# Mutating a minibinder against a Jeotgalibaca porci protein

The target was the alpha-glucosidase C-terminal domain-containing protein from Jeotgalibaca porci.

Target sequence: NVEKEIADGKIFPYYQKLIQLRKEMPLISDGSYKGILLDDKEVYAYVREKDGQRLLVLNHFYGTDYTLTLPEEYVDEAAEVVIGNYETACLQKEMTLRPYETVAFLLK

Starting binder: QKKKLSKEQKKNLKKAIKIIAKEFDIDIDIDDDVDGVVKAFYKLFNILLKNGDEQVKLSMLGIGILHLGIEYDEFQ

Predicted complex (target, then binder):
């Protein structure tokens, strides 16, 4: 079942982190929502905002590298990676998203 | 509430479901209301959490928990 699938291997710590983030960041549960990159056929992206904080989330759903041009208003090379399924990420104008990469940035 | 999506969230999530279903060759039927889109995501999520590799599973968890605000028990 789904509970067993999540409990196995290296998935559980990531699940725990996601649950903790949702509890700790009202931005995630109660923040506004604005979809971005809506015409892109490989990316699911959005920005949430609450109390002056902004969270930018990028999701890539294909098994190859994909390079996109990030709208200038969201470029922030100092942004903190809140969670991501790869070890490092940088929010820059030309981004290469790795296979199935999902990453959330807290903007300044 | 947590399952109430705006029209914009619904449209963007429906886009994501279509992209993911196509990538993994999953035949999925998406009703055009919020409940239908959410149910389609649950079906997709269950299939990929069971059968996907690590990066795919992490991506699906992120969408379900972070984006939709779904508790683990609601994935059934």
């Amino acid at each position: 079942n789904v509970e067993k699938e999540i409990a196995d291997g290296k998935i559980f710590p990531y699940y725990q982190k996601l649950i903790q983030l949702r509890k700790e960041m009202p931005l995630i549960s109660d923040g506004s929502y604005k979809g971005i990159l809506l015409d892109d056929k490989e990316v699911y992206a959005y920005v949430r905002e609450k109390d002056g904080q902004r969270l930018l989330v990028l999701n890539h759903f294909y098994g190859t590298d994909y390079t996109l041009t990030l709208p200038e208003e969201y470029v922030d090379e100092a942004a903190e990676v809140v969670i991501g399924n790869y070890e490092t990420a940088c929010l820059q104008k030309e981004m290469t998203l790795r296979p199935y990469e999902t990453v959330a940035f807290l903007l300044k | 509430q947590k399952k109430k999506l705006s029209k914009e969230q619904k449209k963007n999530l429906k886009k994501a479901i279509k992209i993911i279903a196509k990538e993994f060759d999953i035949d999925i039927d998406i009703d055009d209301d919020v409940d239908g889109v959410v149910k389609a995501f649950y079906k997709l999520f269950n299939i990929l959490l069971k059968n996907g590799d690590e990066q795919v599973k992490l991506s699906m968890l992120g969408i379900g928990i972070l984006h939709l605000g779904i508790e683990y028990d609601e994935f059934q």

All structures and binding changes described here were predicted by computation, not measured.

## 1. E23->W

Binder E23, in helix 1, lay against target Y62 and Y100 and hydrogen-bonded to the latter. With tryptophan there, predicted binding suffered. W23 kept those contacts and reached target G63, but binder E8 and N12 lost contacts, so its bulk may have shifted the helix. The starting design remained the current lead.

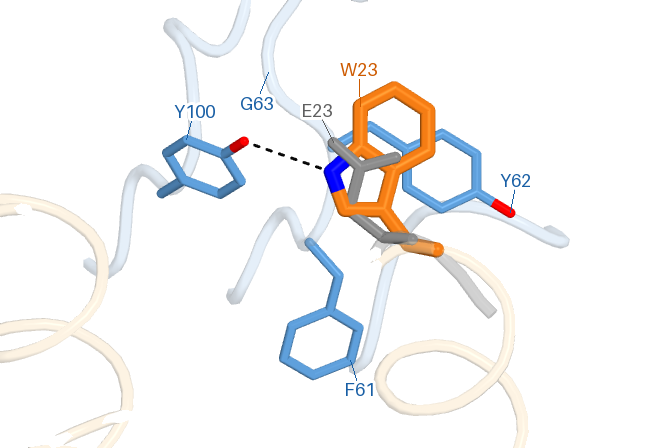
E23->W near target F61, Y62 and Y100, with the old side chain gray, the new one orange and target residues blue. Each close-up shows one of several predicted models, with close polar atoms joined by dashes; a bond that most other predictions lack is treated as absent in the text.

## 2. Q55->Y

Binder Q55, in helix 3, touched target N85 and Y86, hydrogen-bonding to N85 through both backbone and side chain. The mutant was a predicted regression from the current lead. Tyrosine kept both neighbors but lost the hydrogen bonds, which was the likely cost.

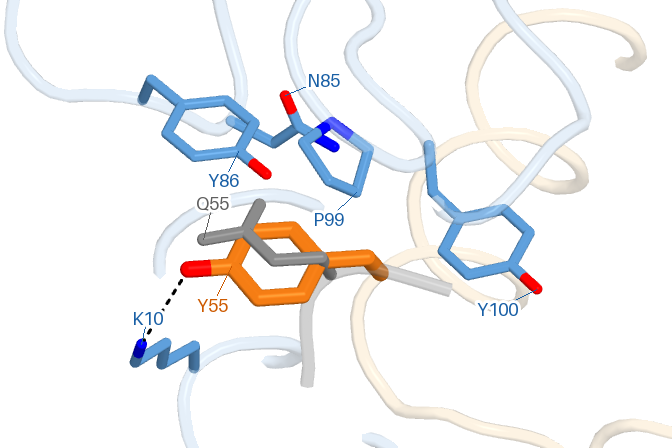
Q55->Y beside target N85, Y86 and Y100.

## 3. E23->S

Serine replaced binder E23, the glutamate resting against target Y62 and Y100. This variant bound better in the model and became the current lead. S23 left Y100, stayed against Y62 and hydrogen-bonded to the backbone of target F61, suggesting that a short polar side chain fitted closer to the main chain. Binder E54 also gained a salt bridge with target K10.

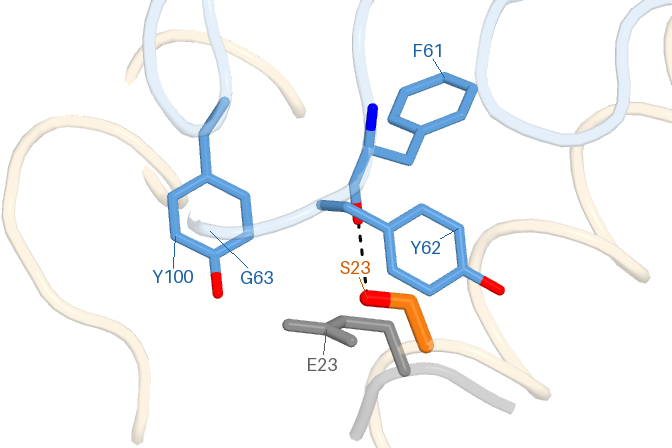
E23->S with target F61, Y62 and Y100.

## 4. N12->Q

In the current lead, N12 of helix 1 touched target Y33. On lengthening it to glutamine, computed binding suffered. Q12 kept Y33 and added target Y44, so the contacts did not explain the decline.

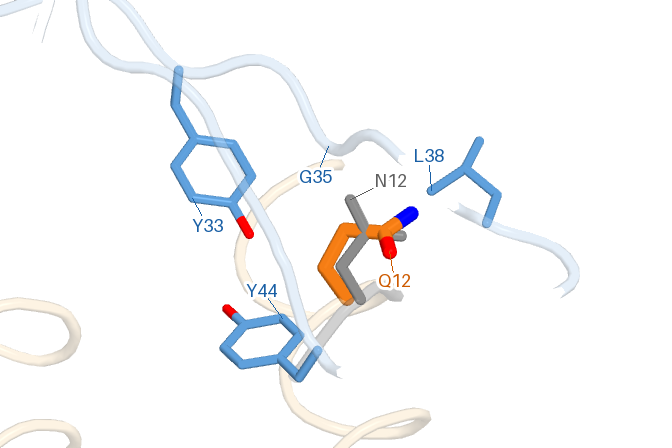
N12->Q near target Y33, L38 and Y44.

## 5. N12->L

Leucine put a hydrocarbon where the binder's N12 amide had met target Y33. The prediction showed essentially no change from the current lead, and N12 stayed. L12 touched target Y33, G35 and Y44; perhaps the extra burial merely offset the loss of a polar group.

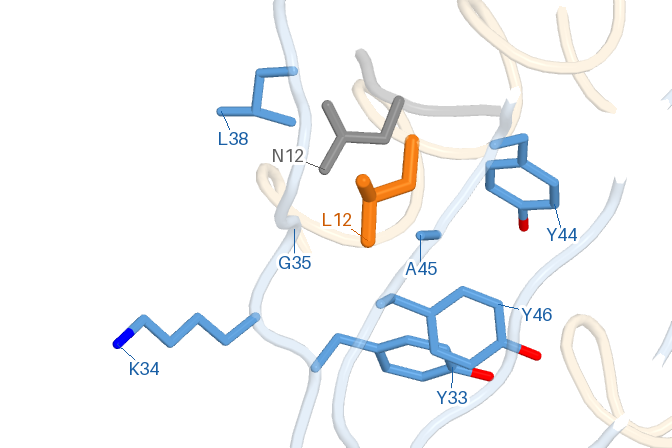
N12->L among target Y33, G35 and Y44.

## 6. Q9->T

Binder Q9, a turn earlier in helix 1, also leaned on target Y33. Threonine was a step back from the current lead in predicted binding. T9 still touched Y33, but neighboring binder E8 no longer did. A beta-branched residue, generally less comfortable in a helix, may have disturbed this segment.

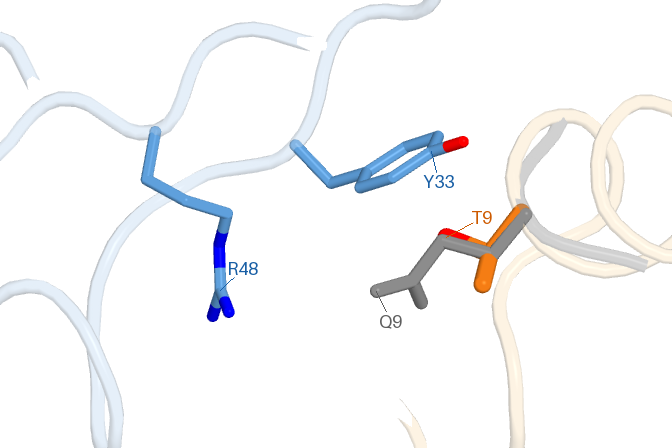
Q9->T near target Y33 and R48.

## 7. L61->E

Binder L61, in helix 3, nestled against target I6 and Y15. The glutamate variant was predicted to bind far worse. E61 retained Y15 but lost I6, and placing a carboxylate against this hydrophobic surface probably carried a heavy desolvation cost.

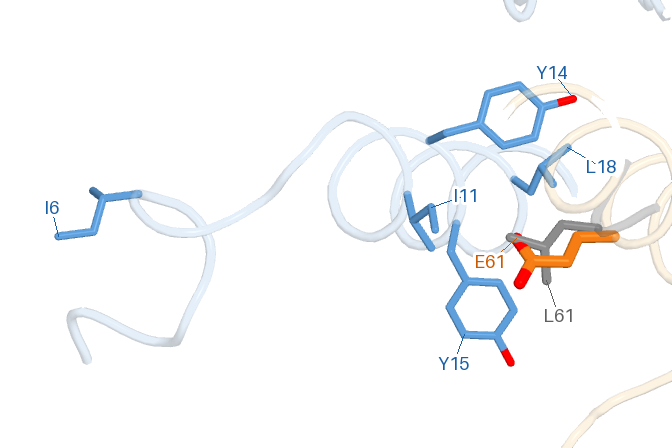
L61->E among target I6, I11, Y14 and Y15.

## 8. K3->G

Binder K3, in the N-terminal loop, hydrogen-bonded to the backbone of target S29. With glycine, modelled binding was essentially unaffected, and the mutation was not kept. G3 made no lasting target contact, suggesting that this peripheral bond was worth little.

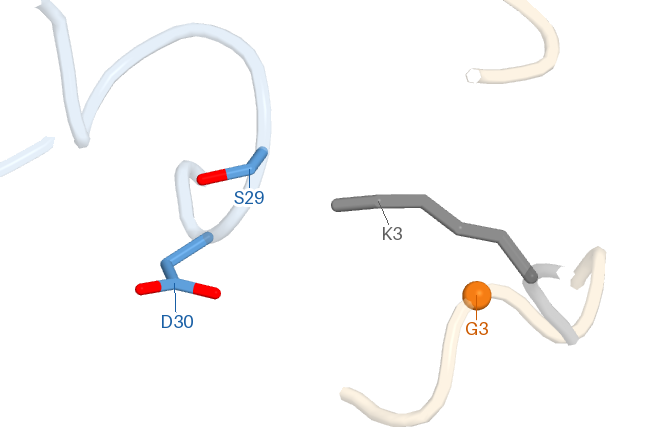
K3->G near target S29 and D30.

## 9. Q55->R

Arginine replaced binder Q55, which sat against target Y86 and hydrogen-bonded to target N85. Predicted binding was about level with the current lead, which kept glutamine. R55 preserved the bond from its own backbone to N85, formed another to Y86 and touched target Y100. These plausibly compensated for the lost side-chain bonds to N85.

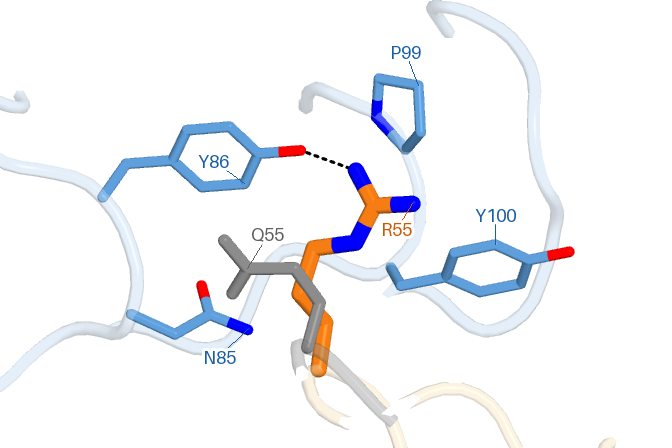
Q55->R beside target N85, Y86 and Y100.

## 10. E54->W

Binder E54, early in helix 3, formed a salt bridge with target K10. The tryptophan variant bound worse in the model. W54 touched target A7 and K10 without pairing the charge, and binder Q55 lost its bond to the target N85 backbone. Either loss could have contributed.

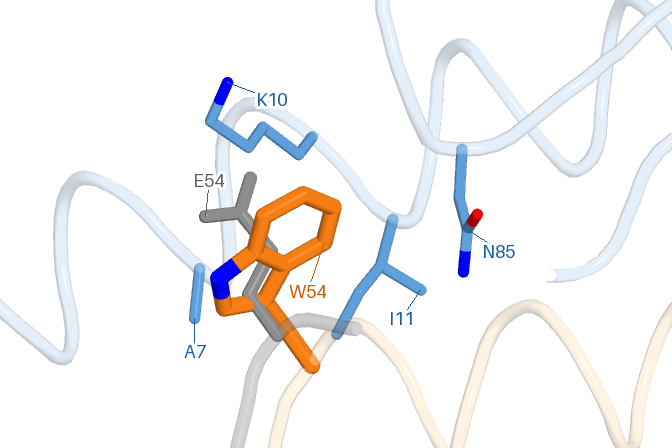
E54->W near target A7, K10 and N85.

## 11. E71->Y

Binder E71, in the C-terminal loop, only grazed target R22. With tyrosine, predicted binding hardly moved, and E71 stayed. Y71 settled against target I19, but a contact from a presumably mobile loop may have offered little.

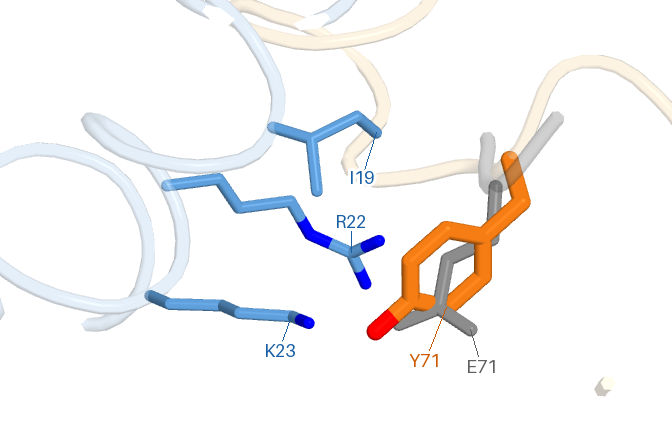
E71->Y near target I19, R22 and K23.

## 12. Q55->W

Tryptophan took the place of binder Q55, the hydrogen-bonding partner of target N85 and neighbor of Y86. This was a large computed regression from the current lead. W55 touched both residues but bonded to neither, suggesting that a bulky ring could not substitute for the polar interactions.

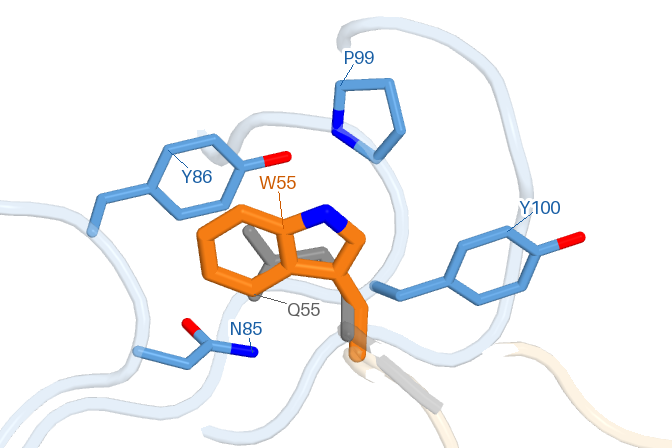
Q55->W with target N85, Y86, P99 and Y100.

## 13. I20->D

Binder I20, in helix 1, rested on target F61. The aspartate variant was predicted to bind about the same and was not carried forward. D20 still touched F61; the position may have been exposed enough for a charge to remain solvated.

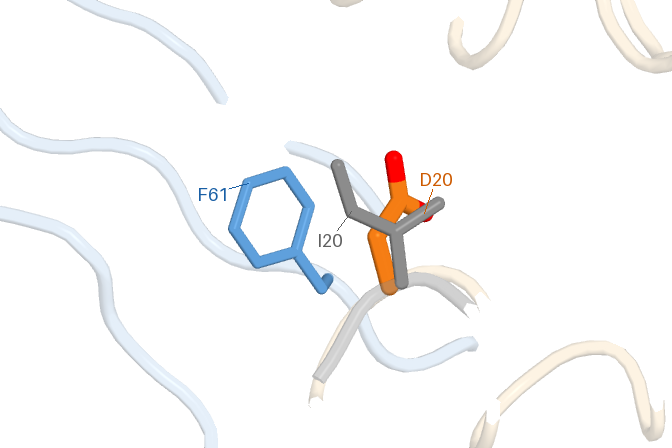
I20->D beside target F61.

## 14. H67->F

Binder H67, at the end of helix 3, touched target Y33 and Y44 and hydrogen-bonded to Y44. With phenylalanine, predicted binding improved, and F67 joined S23 in the current lead. The new ring gave up Y44 and lay against target Y33 and Y46. This tyrosine-rich patch apparently suited a nonpolar ring better than an imidazole.

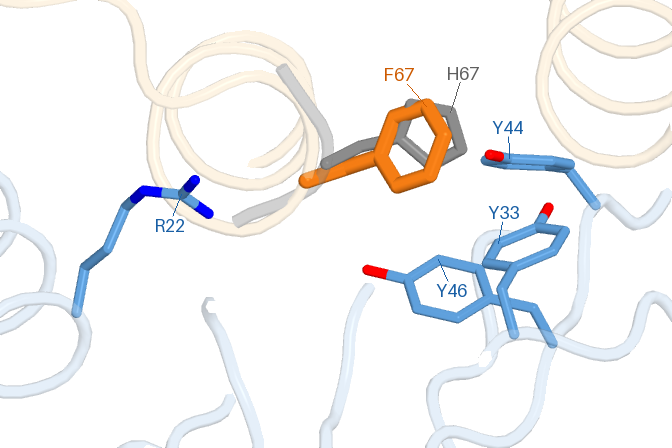
H67->F among target Y33, Y44 and Y46.

## 15. Q55->F

Binder Q55 now touched target Y100 as well as N85 and Y86, with its hydrogen bonds to N85 intact. Phenylalanine fell far behind the current lead in predicted binding. F55 stayed against N85 and Y86 but lost Y100 and the bonds. As with the other aromatics, missing hydrogen bonds were the likeliest cause.

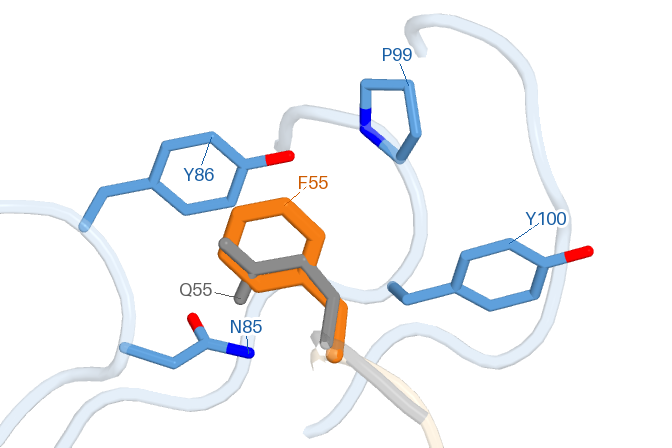
Q55->F beside target N85, Y86 and Y100.

## 16. A16->F

The methyl group of binder A16, in helix 1, sat against target Y44 and F61. The phenylalanine variant bound far worse in the model. F16 touched the same rings, while binder I19 lost contact with F61. There was probably too little room, so the larger side chain disrupted neighboring packing.

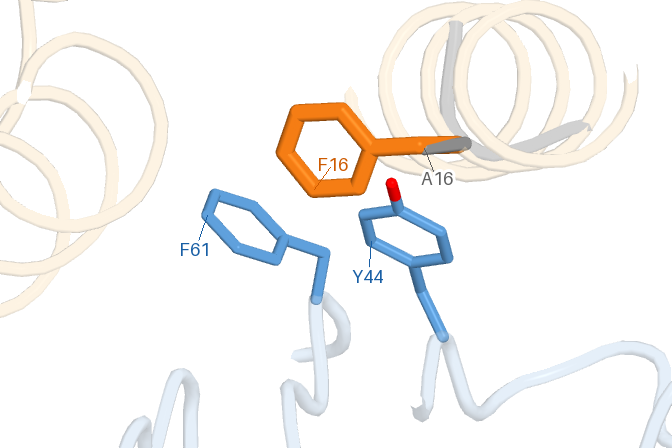
A16->F with target Y44 and F61.

## 17. I19->H

Binder I19, a turn further along helix 1, contacted target K41, E42 and F61. With histidine, computed binding suffered badly. H19 kept F61 and hydrogen-bonded to target Y62 and the K41 backbone, but no longer lay against E42. The new bonds seemingly could not repay the loss of aliphatic packing.

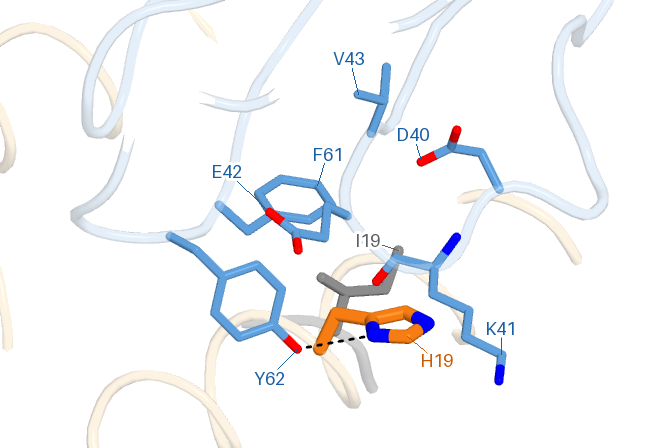
I19->H among target K41, E42, F61 and Y62.

## 18. G62->T

Binder G62, midway along helix 3, made only glancing contact with target L18. Threonine was a large predicted improvement on the current lead and was carried forward. T62 hydrogen-bonded to target Y14 and touched target T102, while binder I63 gained contacts with target Y44 and N59. It probably filled a gap left by glycine, and may also have steadied the helix.

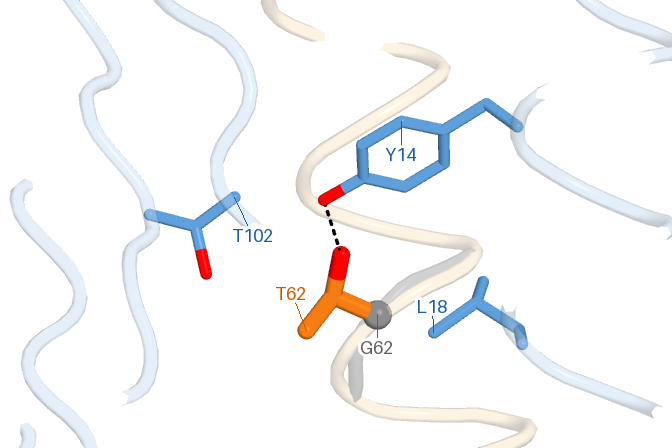
G62->T near target Y14, L18 and T102.

## 19. I63->N

Binder I63, in helix 3, was tucked against target Y44, N59 and F61. The asparagine variant was predicted to bind far worse. N63 hydrogen-bonded to N59 but left both aromatic rings, and binder A16 also lost F61. The polar side chain probably broke up a hydrophobic cluster shared by helices 1 and 3.

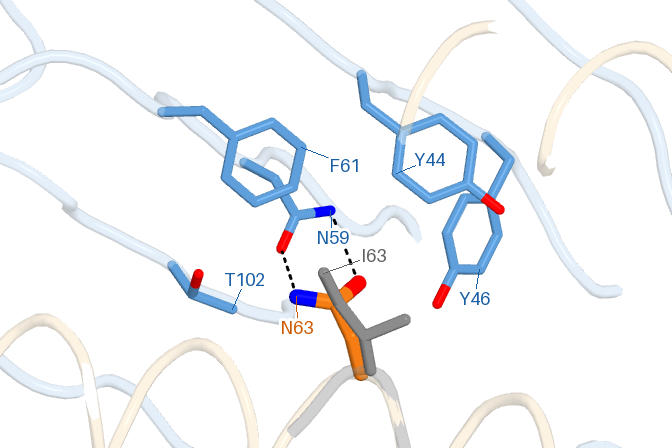
I63->N among target Y44, N59 and F61.

## The resulting design and the target's preferences

The best design carried E23->S + H67->F + G62->T. It was predicted to bind far better than the starting binder, with a confidently modelled interface.

Final binder: QKKKLSKEQKKNLKKAIKIIAKSFDIDIDIDDDVDGVVKAFYKLFNILLKNGDEQVKLSMLTIGILFLGIEYDEFQ

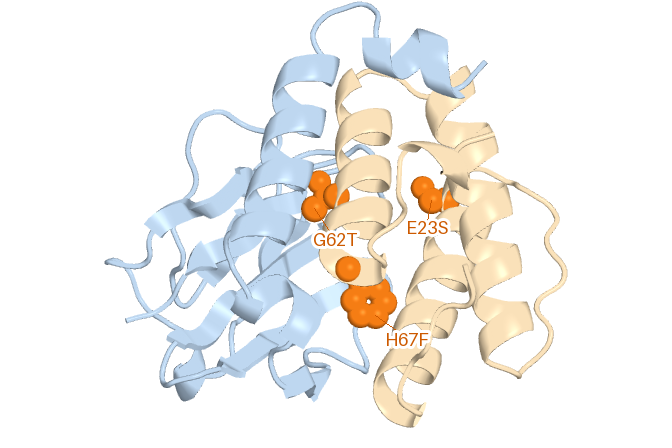
The final complex, with the target pale blue, the binder pale orange and side chains that differ from the start as orange spheres.

The predictions favored an interface carried by binder helices 1 and 3. Around target Y44 and F61, they preferred small A16 and aliphatic I19 and I63 on the binder. They also favored hydrophobic L61 against target I6 and Y15, and a nonpolar ring at binder position 67 against target Y33 and Y46.

Polar side chains were favored where they met a partner without sacrificing important packing: binder T62 with target Y14, binder S23 with the target F61 backbone, and binder Q55 with target N85, where arginine was also tolerated. Binder positions 3, 20 and 71 were indifferent to the single replacement tried at each, and position 12 accepted leucine.

On these predictions, the binder changes most worth avoiding were bulk at 16, aromatic rings at 55, and polar or charged replacements at 19, 61 and 63, even when they added hydrogen bonds. Tryptophan at 23 or 54, threonine at 9 and glutamine at 12 were also disfavored.